# Mutating a minibinder against UPF0250 protein NOR51B_2089

The target was UPF0250 protein NOR51B_2089, from Gammaproteobacteria.

Target sequence: MSPQDPPKIEFPCPYPIKVVGRAGEALEVAIIEIFTRHADDFDQSLMQVRASRAGTFVSITIVIEATGSDQLSALHEDLMATGLVSMVI

Starting binder sequence: DPRQEFFAARQRLSRIQSMENMELTRKQRRKFRRLIRAFKRLRSSGSREAYRAFWEALDDFVLFIFENQ

In silico complex, binder last:
Amino acid sequence: MSPQDPPKIEFPCPYPIKVVGRAGEALEVAIIEIFTRHADDFDQSLMQVRASRAGTFVSITIVIEATGSDQLSALHEDLMATGLVSMVI
Amino acid sequence: DPRQEFFAARQRLSRIQSMENMELTRKQRRKFRRLIRAFKRLRSSGSREAYRAFWEALDDFVLFIFENQ
Repeated sequence: MSPQDPPKIEFPCPYPIKVVGRAGEALEVAIIEIFTRHADDFDQSLMQVRASRAGTFVSITIVIEATGSDQLSALHEDLMATGLVSMVI
Repeated sequence: DPRQEFFAARQRLSRIQSMENMELTRKQRRKFRRLIRAFKRLRSSGSREAYRAFWEALDDFVLFIFENQ
């Protein structure tokens, strides 16, 4: 392609989203609801969960076929609005 | 595509570095340096192992930060 322009993320593409929050069922339920609403290819069985040393926090990674920045922004807004999410990356 | 994966990793590191304007403890800085080293290895090799190691170091850093506030 063009070597003079560093590539930007081109959509659609596989896009990992990492959600960090306090461990608990409420967080998992909220993530499932939000991703089901925004991502047609969301598969909750493929969520990868990693716990902190004491188990009080989790990092949940979801890979979706992202369609564009509007989708990613909407996901971010809904996740943060739950009050259950410490960080989305 | 290894180039797309590298740019995604760099984007995430940039987001983490933005939050670094908060003062990090000595232990948090140690975890951050490990994350930076993992990123540099990913940059130089582009391997699946280096990509996996970067994401593991990212998890270690963010989970440590929030658990040890």

All structures and binding effects were computed from models of the complex, not measured.

## Candidate 1: p.Phe7Met, p.Tyr51Met and p.Phe66Asp

Together, p.Phe7Met, p.Tyr51Met and p.Phe66Asp were expected to reduce affinity greatly, so the starting design remained the current lead. Binder Phe66 had rested against target Val20, Phe57, Ser86 and Met87, while Phe7 met target Pro7 and Tyr51 grazed target Pro16. The mutant could not be placed reliably. Burying a charge in a largely hydrophobic patch is costly, making Asp66 a plausible but unproven cause.

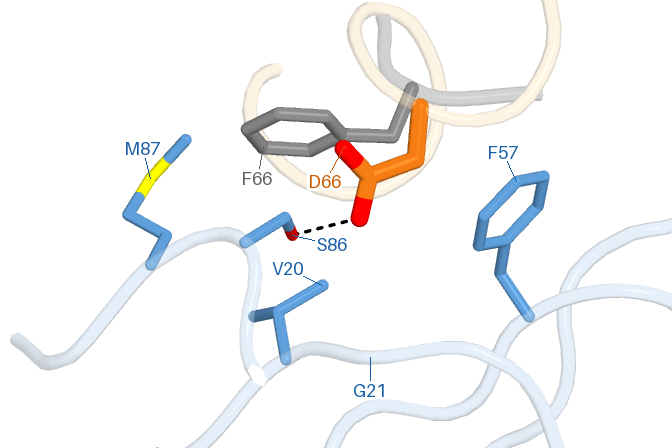
Binder p.Phe66Asp, with the old side chain gray, the new one orange, and target residues including Val20, Phe57 and Met87 blue. These views use one predicted model apiece and draw its polar contacts as dashes; the text follows the consensus of the predictions, so the two can differ.

## Candidate 2: p.Ile16Leu

The mutation p.Ile16Leu left predicted binding about the same and was not kept. Both side chains touched target Met87, and binder Gln4 gained contact with target Ile9. The branching of this hydrophobic residue apparently mattered little.

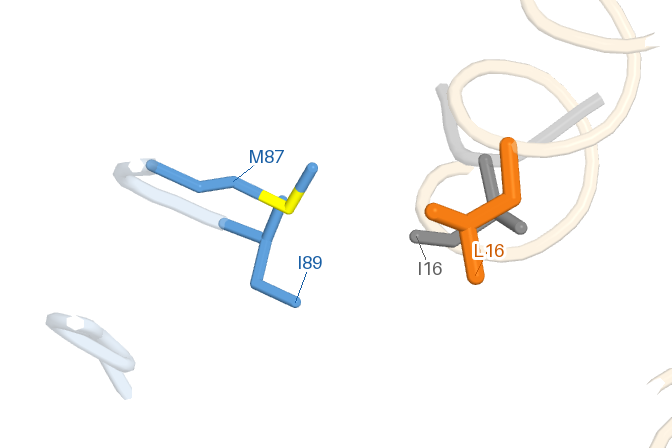
Binder p.Ile16Leu beside target Met87 and Ile89.

## Candidate 3: p.Gln11Ala and p.Arg15Met

The predicted effect of p.Gln11Ala with p.Arg15Met was neutral, and the current lead stayed. Alanine gave up the hydrogen bond to target Tyr15, while methionine settled against target Ile89, which arginine had only brushed. Binder Val62 also lost target Val20. Either the hydrogen bond was dispensable or the new packing offset its loss.

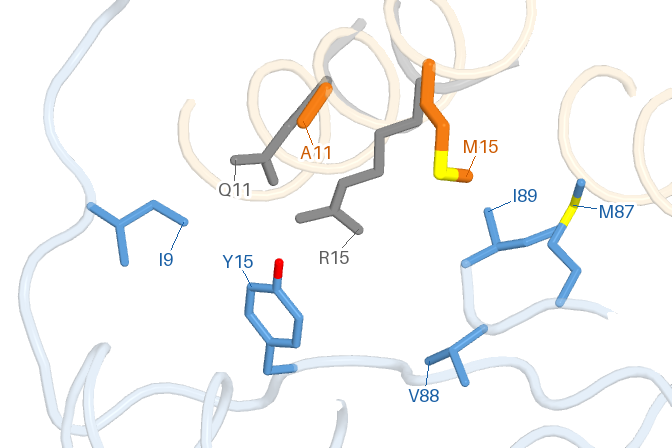
Binder p.Arg15Met and p.Gln11Ala near target Tyr15, Met87 and Ile89.

## Candidate 4: p.Gln4Arg, p.Trp55Leu and p.Val62Ile

The candidate carrying p.Gln4Arg, p.Trp55Leu and p.Val62Ile was predicted to bind worse and was dropped. Binder Trp55 had covered target Pro16 and Lys18, whereas leucine made no lasting contact. Gains elsewhere did not compensate: Arg4 reached target Cys13, and Ile62 added target Met87 and Ile89. Losing the broad indole ring may have been responsible, although other binder residues also lost contacts with target Tyr15, Met87 and Thr56.

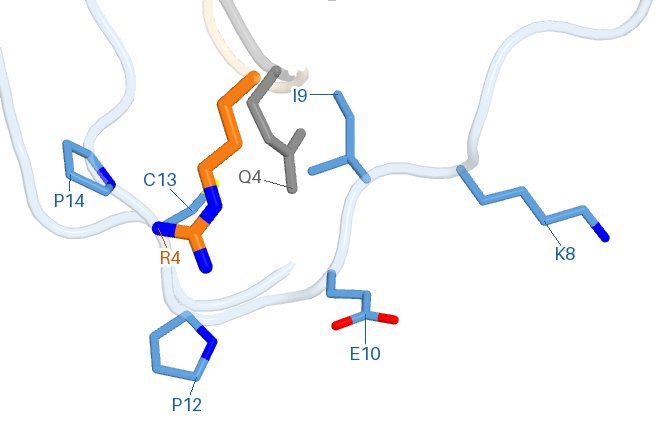
Binder p.Gln4Arg near target Ile9, Glu10 and Cys13.

## Candidate 5: p.Gln11Asn and p.Leu58Ile

Pairing p.Gln11Asn with p.Leu58Ile was expected neither to help nor to hurt, and neither was retained. The shorter amide lost the hydrogen bond to target Tyr15, and Ile58 kept target Lys18 but lost Ile89. A new hydrogen bond from binder Glu67 to the backbone of target Arg53 may have partly balanced these losses.

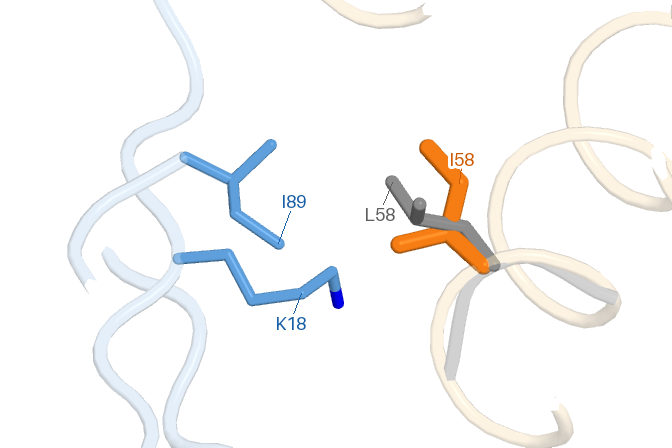
Binder p.Leu58Ile beside target Lys18 and Ile89.

## Candidate 6: p.Phe7Trp, p.Gln11Asn and p.Glu56Ile

Predicted binding hardly moved with p.Phe7Trp, p.Gln11Asn and p.Glu56Ile, so the current lead stood. The larger ring touched target Pro6 as well as Pro7, Asn11 again lacked the bond to target Tyr15, and binder residue 56 still only skimmed target Arg50. Extra aromatic surface on the target loop brought no evident benefit in this combination.

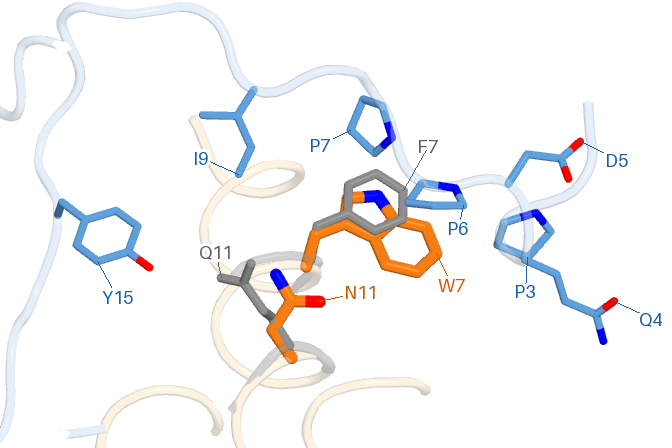
Binder p.Phe7Trp and p.Gln11Asn near target Pro6, Pro7 and Tyr15.

## Candidate 7: p.Phe66Val

On its own, p.Phe66Val had a neutral predicted effect and was not adopted. Valine held target Val20 and Phe57 but released Ser86 and Met87, while binder Val62 and Ile65 picked up that methionine. An aromatic ring therefore seemed optional, perhaps because the replacement stayed hydrophobic and its neighbours could share the patch.

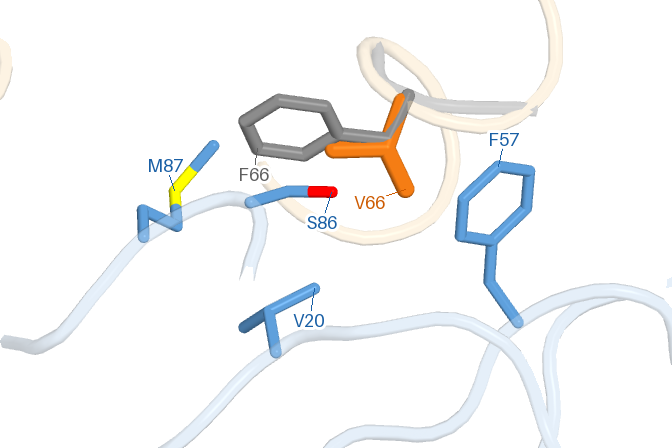
Binder p.Phe66Val with target Val20, Phe57, Ser86 and Met87.

## Candidate 8: p.Arg12Lys and p.Glu56Asp

With p.Arg12Lys and p.Glu56Asp, the design was predicted to bind better and became the current lead. Binder Arg12 had lain against target Tyr15 and Ile89 and hydrogen-bonded to the Pro16 backbone. Lysine kept that bond and added others to target Tyr15 and the Ile89 backbone, suggesting that its compact ammonium group fitted well among these acceptors. The backbone of binder Asp56 also bonded to target Arg50, so either mutation could have contributed.

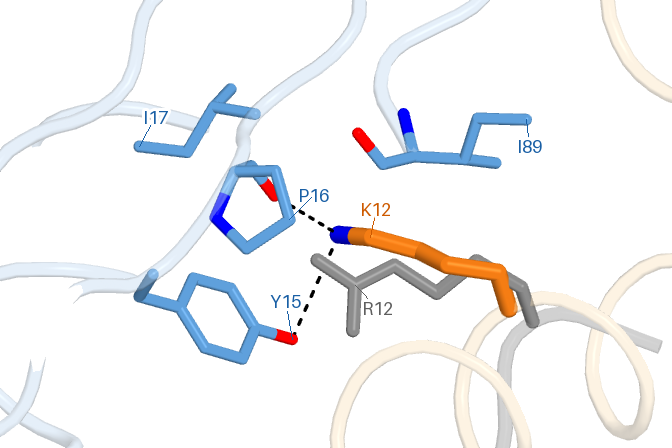
Binder p.Arg12Lys among target Tyr15, Pro16 and Ile89.

## Candidate 9: p.Lys12Val and p.Trp55Leu

Introducing p.Lys12Val and p.Trp55Leu was expected to hurt binding, and both were discarded. Valine still touched target Ile89 but could not supply lysine's hydrogen bonds. Leu55 again lost target Pro16 and Lys18. Both candidates containing it fared worse, which hinted that the tryptophan mattered, though its removal was never tested alone.

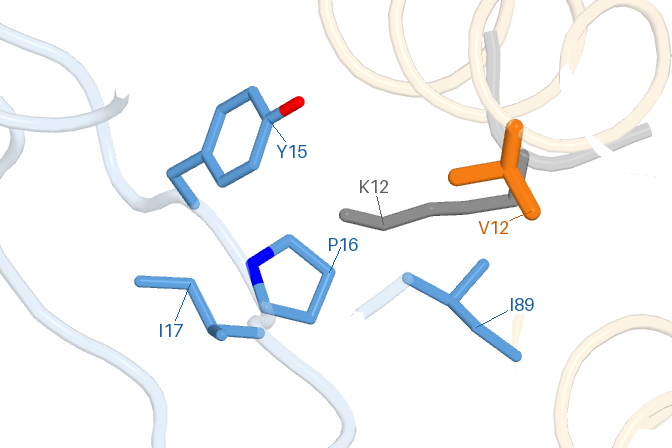
Binder p.Lys12Val among target Tyr15, Pro16 and Ile89.

## Candidate 10: p.Val62Tyr and p.Phe66Lys

The predicted effect of p.Val62Tyr with p.Phe66Lys was strongly negative, leaving the current lead in place. Binder Val62 and Phe66 had shared the surface around target Val20 and Met87, and no trustworthy arrangement emerged for the mutant. Tyrosine may have crowded the interface, or lysine may have put a charge against nonpolar groups. Charges of both signs at binder position 66 had now accompanied large setbacks.

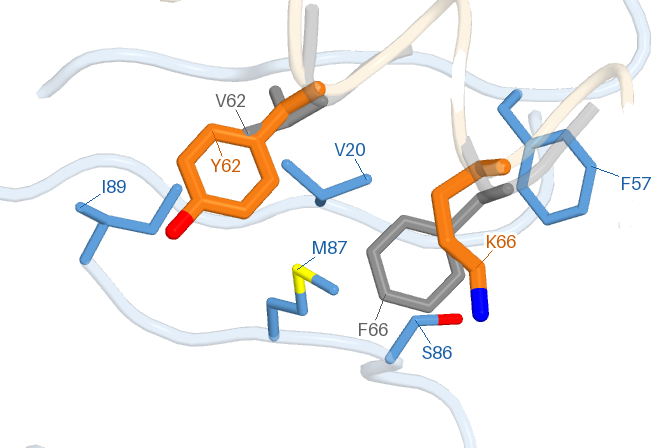
Binder p.Phe66Lys and p.Val62Tyr near target Val20, Phe57, Met87 and Ile89.

## Candidate 11: p.Met19Ile and p.Asp56Glu

Combining p.Met19Ile and p.Asp56Glu made little difference to predicted affinity, and neither was carried forward. Isoleucine preserved the contact with target Met87, and glutamate still bonded through its backbone to target Arg50. Tolerance of this reversal pointed to Lys12 as the source of the earlier gain, although the accompanying mutation left some doubt.

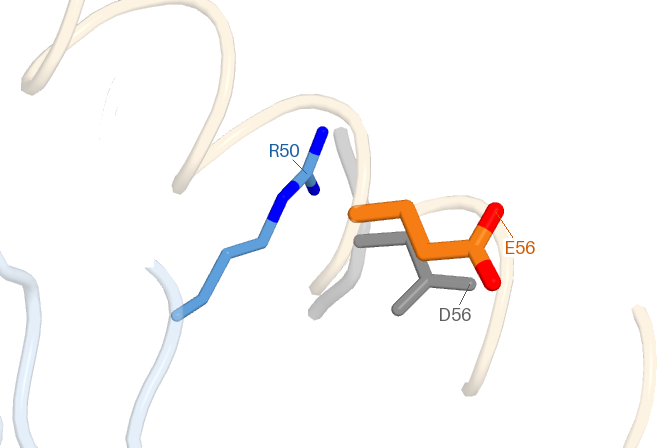
Binder p.Asp56Glu beside target Arg50.

## Candidate 12: p.Asp60Glu and p.Glu67Phe

After p.Asp60Glu and p.Glu67Phe, the design was predicted to bind far worse and was set aside. Binder residue 60 lost its salt bridge to target Arg50 despite keeping its charge. Glu67 had hydrogen-bonded to target Ser52, Thr56 and the Ala54 backbone, whereas phenylalanine simply leaned on target Phe57. That packing probably could not replace the polar contacts, but the costs of the two mutations were not separated.

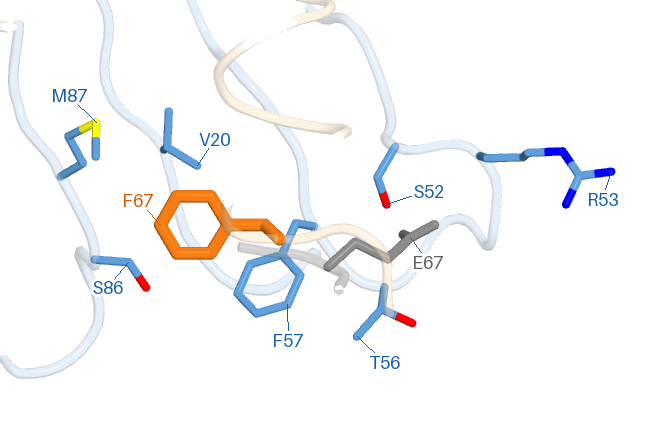
Binder p.Glu67Phe near target Ser52, Thr56 and Phe57.

## Candidate 13: p.Phe7Leu

The single mutation p.Phe7Leu was expected to enhance affinity and joined the current lead. Phenylalanine had touched target Pro7, while leucine lay against Lys8 and Ile9 further along the same loop. Binder Arg10 gained a hydrogen bond to the target Pro7 backbone, and Lys12 gained packing against target Pro16. The smaller side chain may have let the loop fit more closely against the first helix.

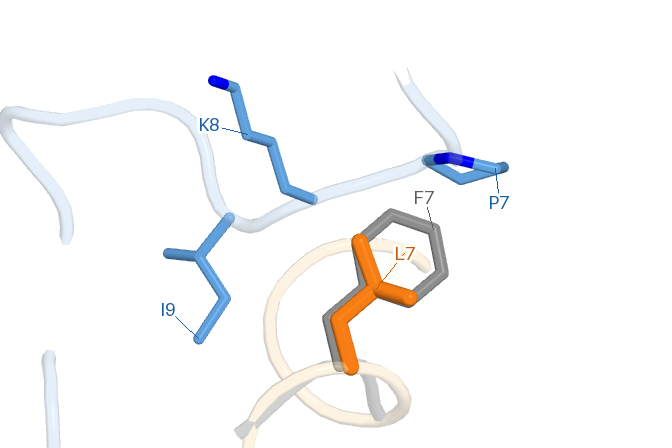
Binder p.Phe7Leu beside target Pro7, Lys8 and Ile9.

## Candidate 14: p.Ala8Ile, p.Ser14Lys and p.Ile16Val

For p.Ala8Ile, p.Ser14Lys and p.Ile16Val, the predicted effect was positive, and all three entered the current lead. Ile8 kept alanine's contacts with target Tyr15 and Pro16 and also reached Ile9. Val16 rested on target Ile89, previously just grazed, while residue 14 made no lasting contact in either form. Binder Asp59 gained a salt bridge to target Arg50, though Arg10 lost its bond to the target loop. Fuller hydrophobic packing was a reasonable explanation, but no single mutation could be credited.

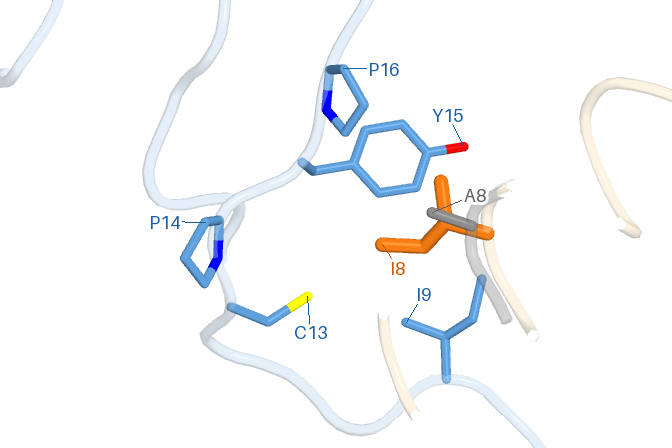
Binder p.Ala8Ile near target Ile9, Tyr15 and Pro16.

## Candidate 15: p.Gln11Glu, p.Arg15Thr and p.Val62Leu

A candidate with p.Gln11Glu, p.Arg15Thr and p.Val62Leu was predicted to bind about as well as the current lead and did not replace it. Glu11 maintained the hydrogen bond to target Tyr15, Thr15 met target Ile89, and Leu62 added target Val20. Binder Val16 lost target Ile89, so packing may have been redistributed more than improved.

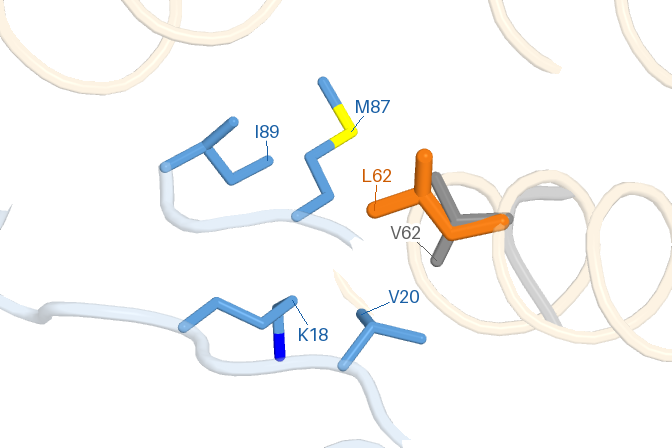
Binder p.Val62Leu near target Val20, Met87 and Ile89.

## Candidate 16: p.Asn21Gly, p.Lys31Leu and p.Ser45Arg

Expected affinity was essentially unchanged by p.Asn21Gly, p.Lys31Leu and p.Ser45Arg, which were not kept. None of these positions consistently touched the target before or after, which probably explained the result. Elsewhere, binder Leu58 gained contact with target Lys18, and Asp59 lost its salt bridge to target Arg50.

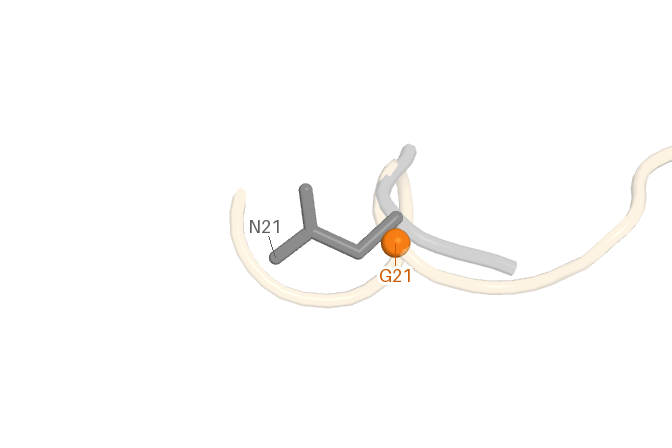
Binder p.Asn21Gly, with no target residue close enough to be drawn.

## What the predictions favored

Candidate 14 was the best design overall and was predicted to bind far better than the start, with a confidently modelled interface. It carried p.Phe7Leu, p.Ala8Ile, p.Arg12Lys, p.Ser14Lys, p.Ile16Val and p.Glu56Asp.

Final binder sequence: DPRQEFLIARQKLKRVQSMENMELTRKQRRKFRRLIRAFKRLRSSGSREAYRAFWDALDDFVLFIFENQ

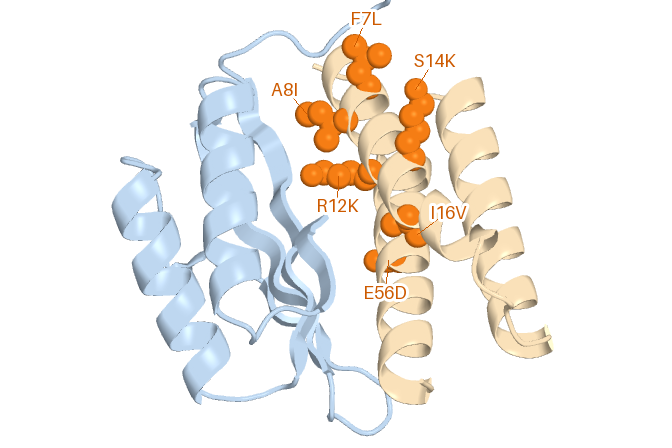
The whole final complex, with the target pale blue, the binder pale orange and side chains that differ from the start as orange spheres.

On the binder's first helix, the predictions favored aliphatic side chains at positions 7 and 8, against the target's Pro7–Ile9 loop, Tyr15 and Pro16. Leu7 was the only improvement isolated by a single mutation. Lysine appeared to suit position 12, hydrogen-bonding to target Tyr15 and the backbones of Pro16 and Ile89. Binder positions 16 and 19 supplied hydrophobic contacts with target Ile89 and Met87, while 11 and 15 tolerated varied replacements.

On the third helix, the favored designs kept Trp55 over target Pro16 and Lys18, an aliphatic residue at 62, and a hydrophobic residue at 66 against target Val20 and Phe57. Acidic binder residues, Asp56 and Asp59, paired with target Arg50, and Glu67 hydrogen-bonded to the target's Ser52–Thr56 loop. Binder Asp59 and Leu63 made extensive contacts but were never varied.

The predictions disfavored combinations that put a charge at binder position 66 or tyrosine at 62, shrank Trp55 to leucine, or removed the polar contacts at 12, 60 and 67. Each of those warnings came from mutations made together, so the individual costs remained uncertain.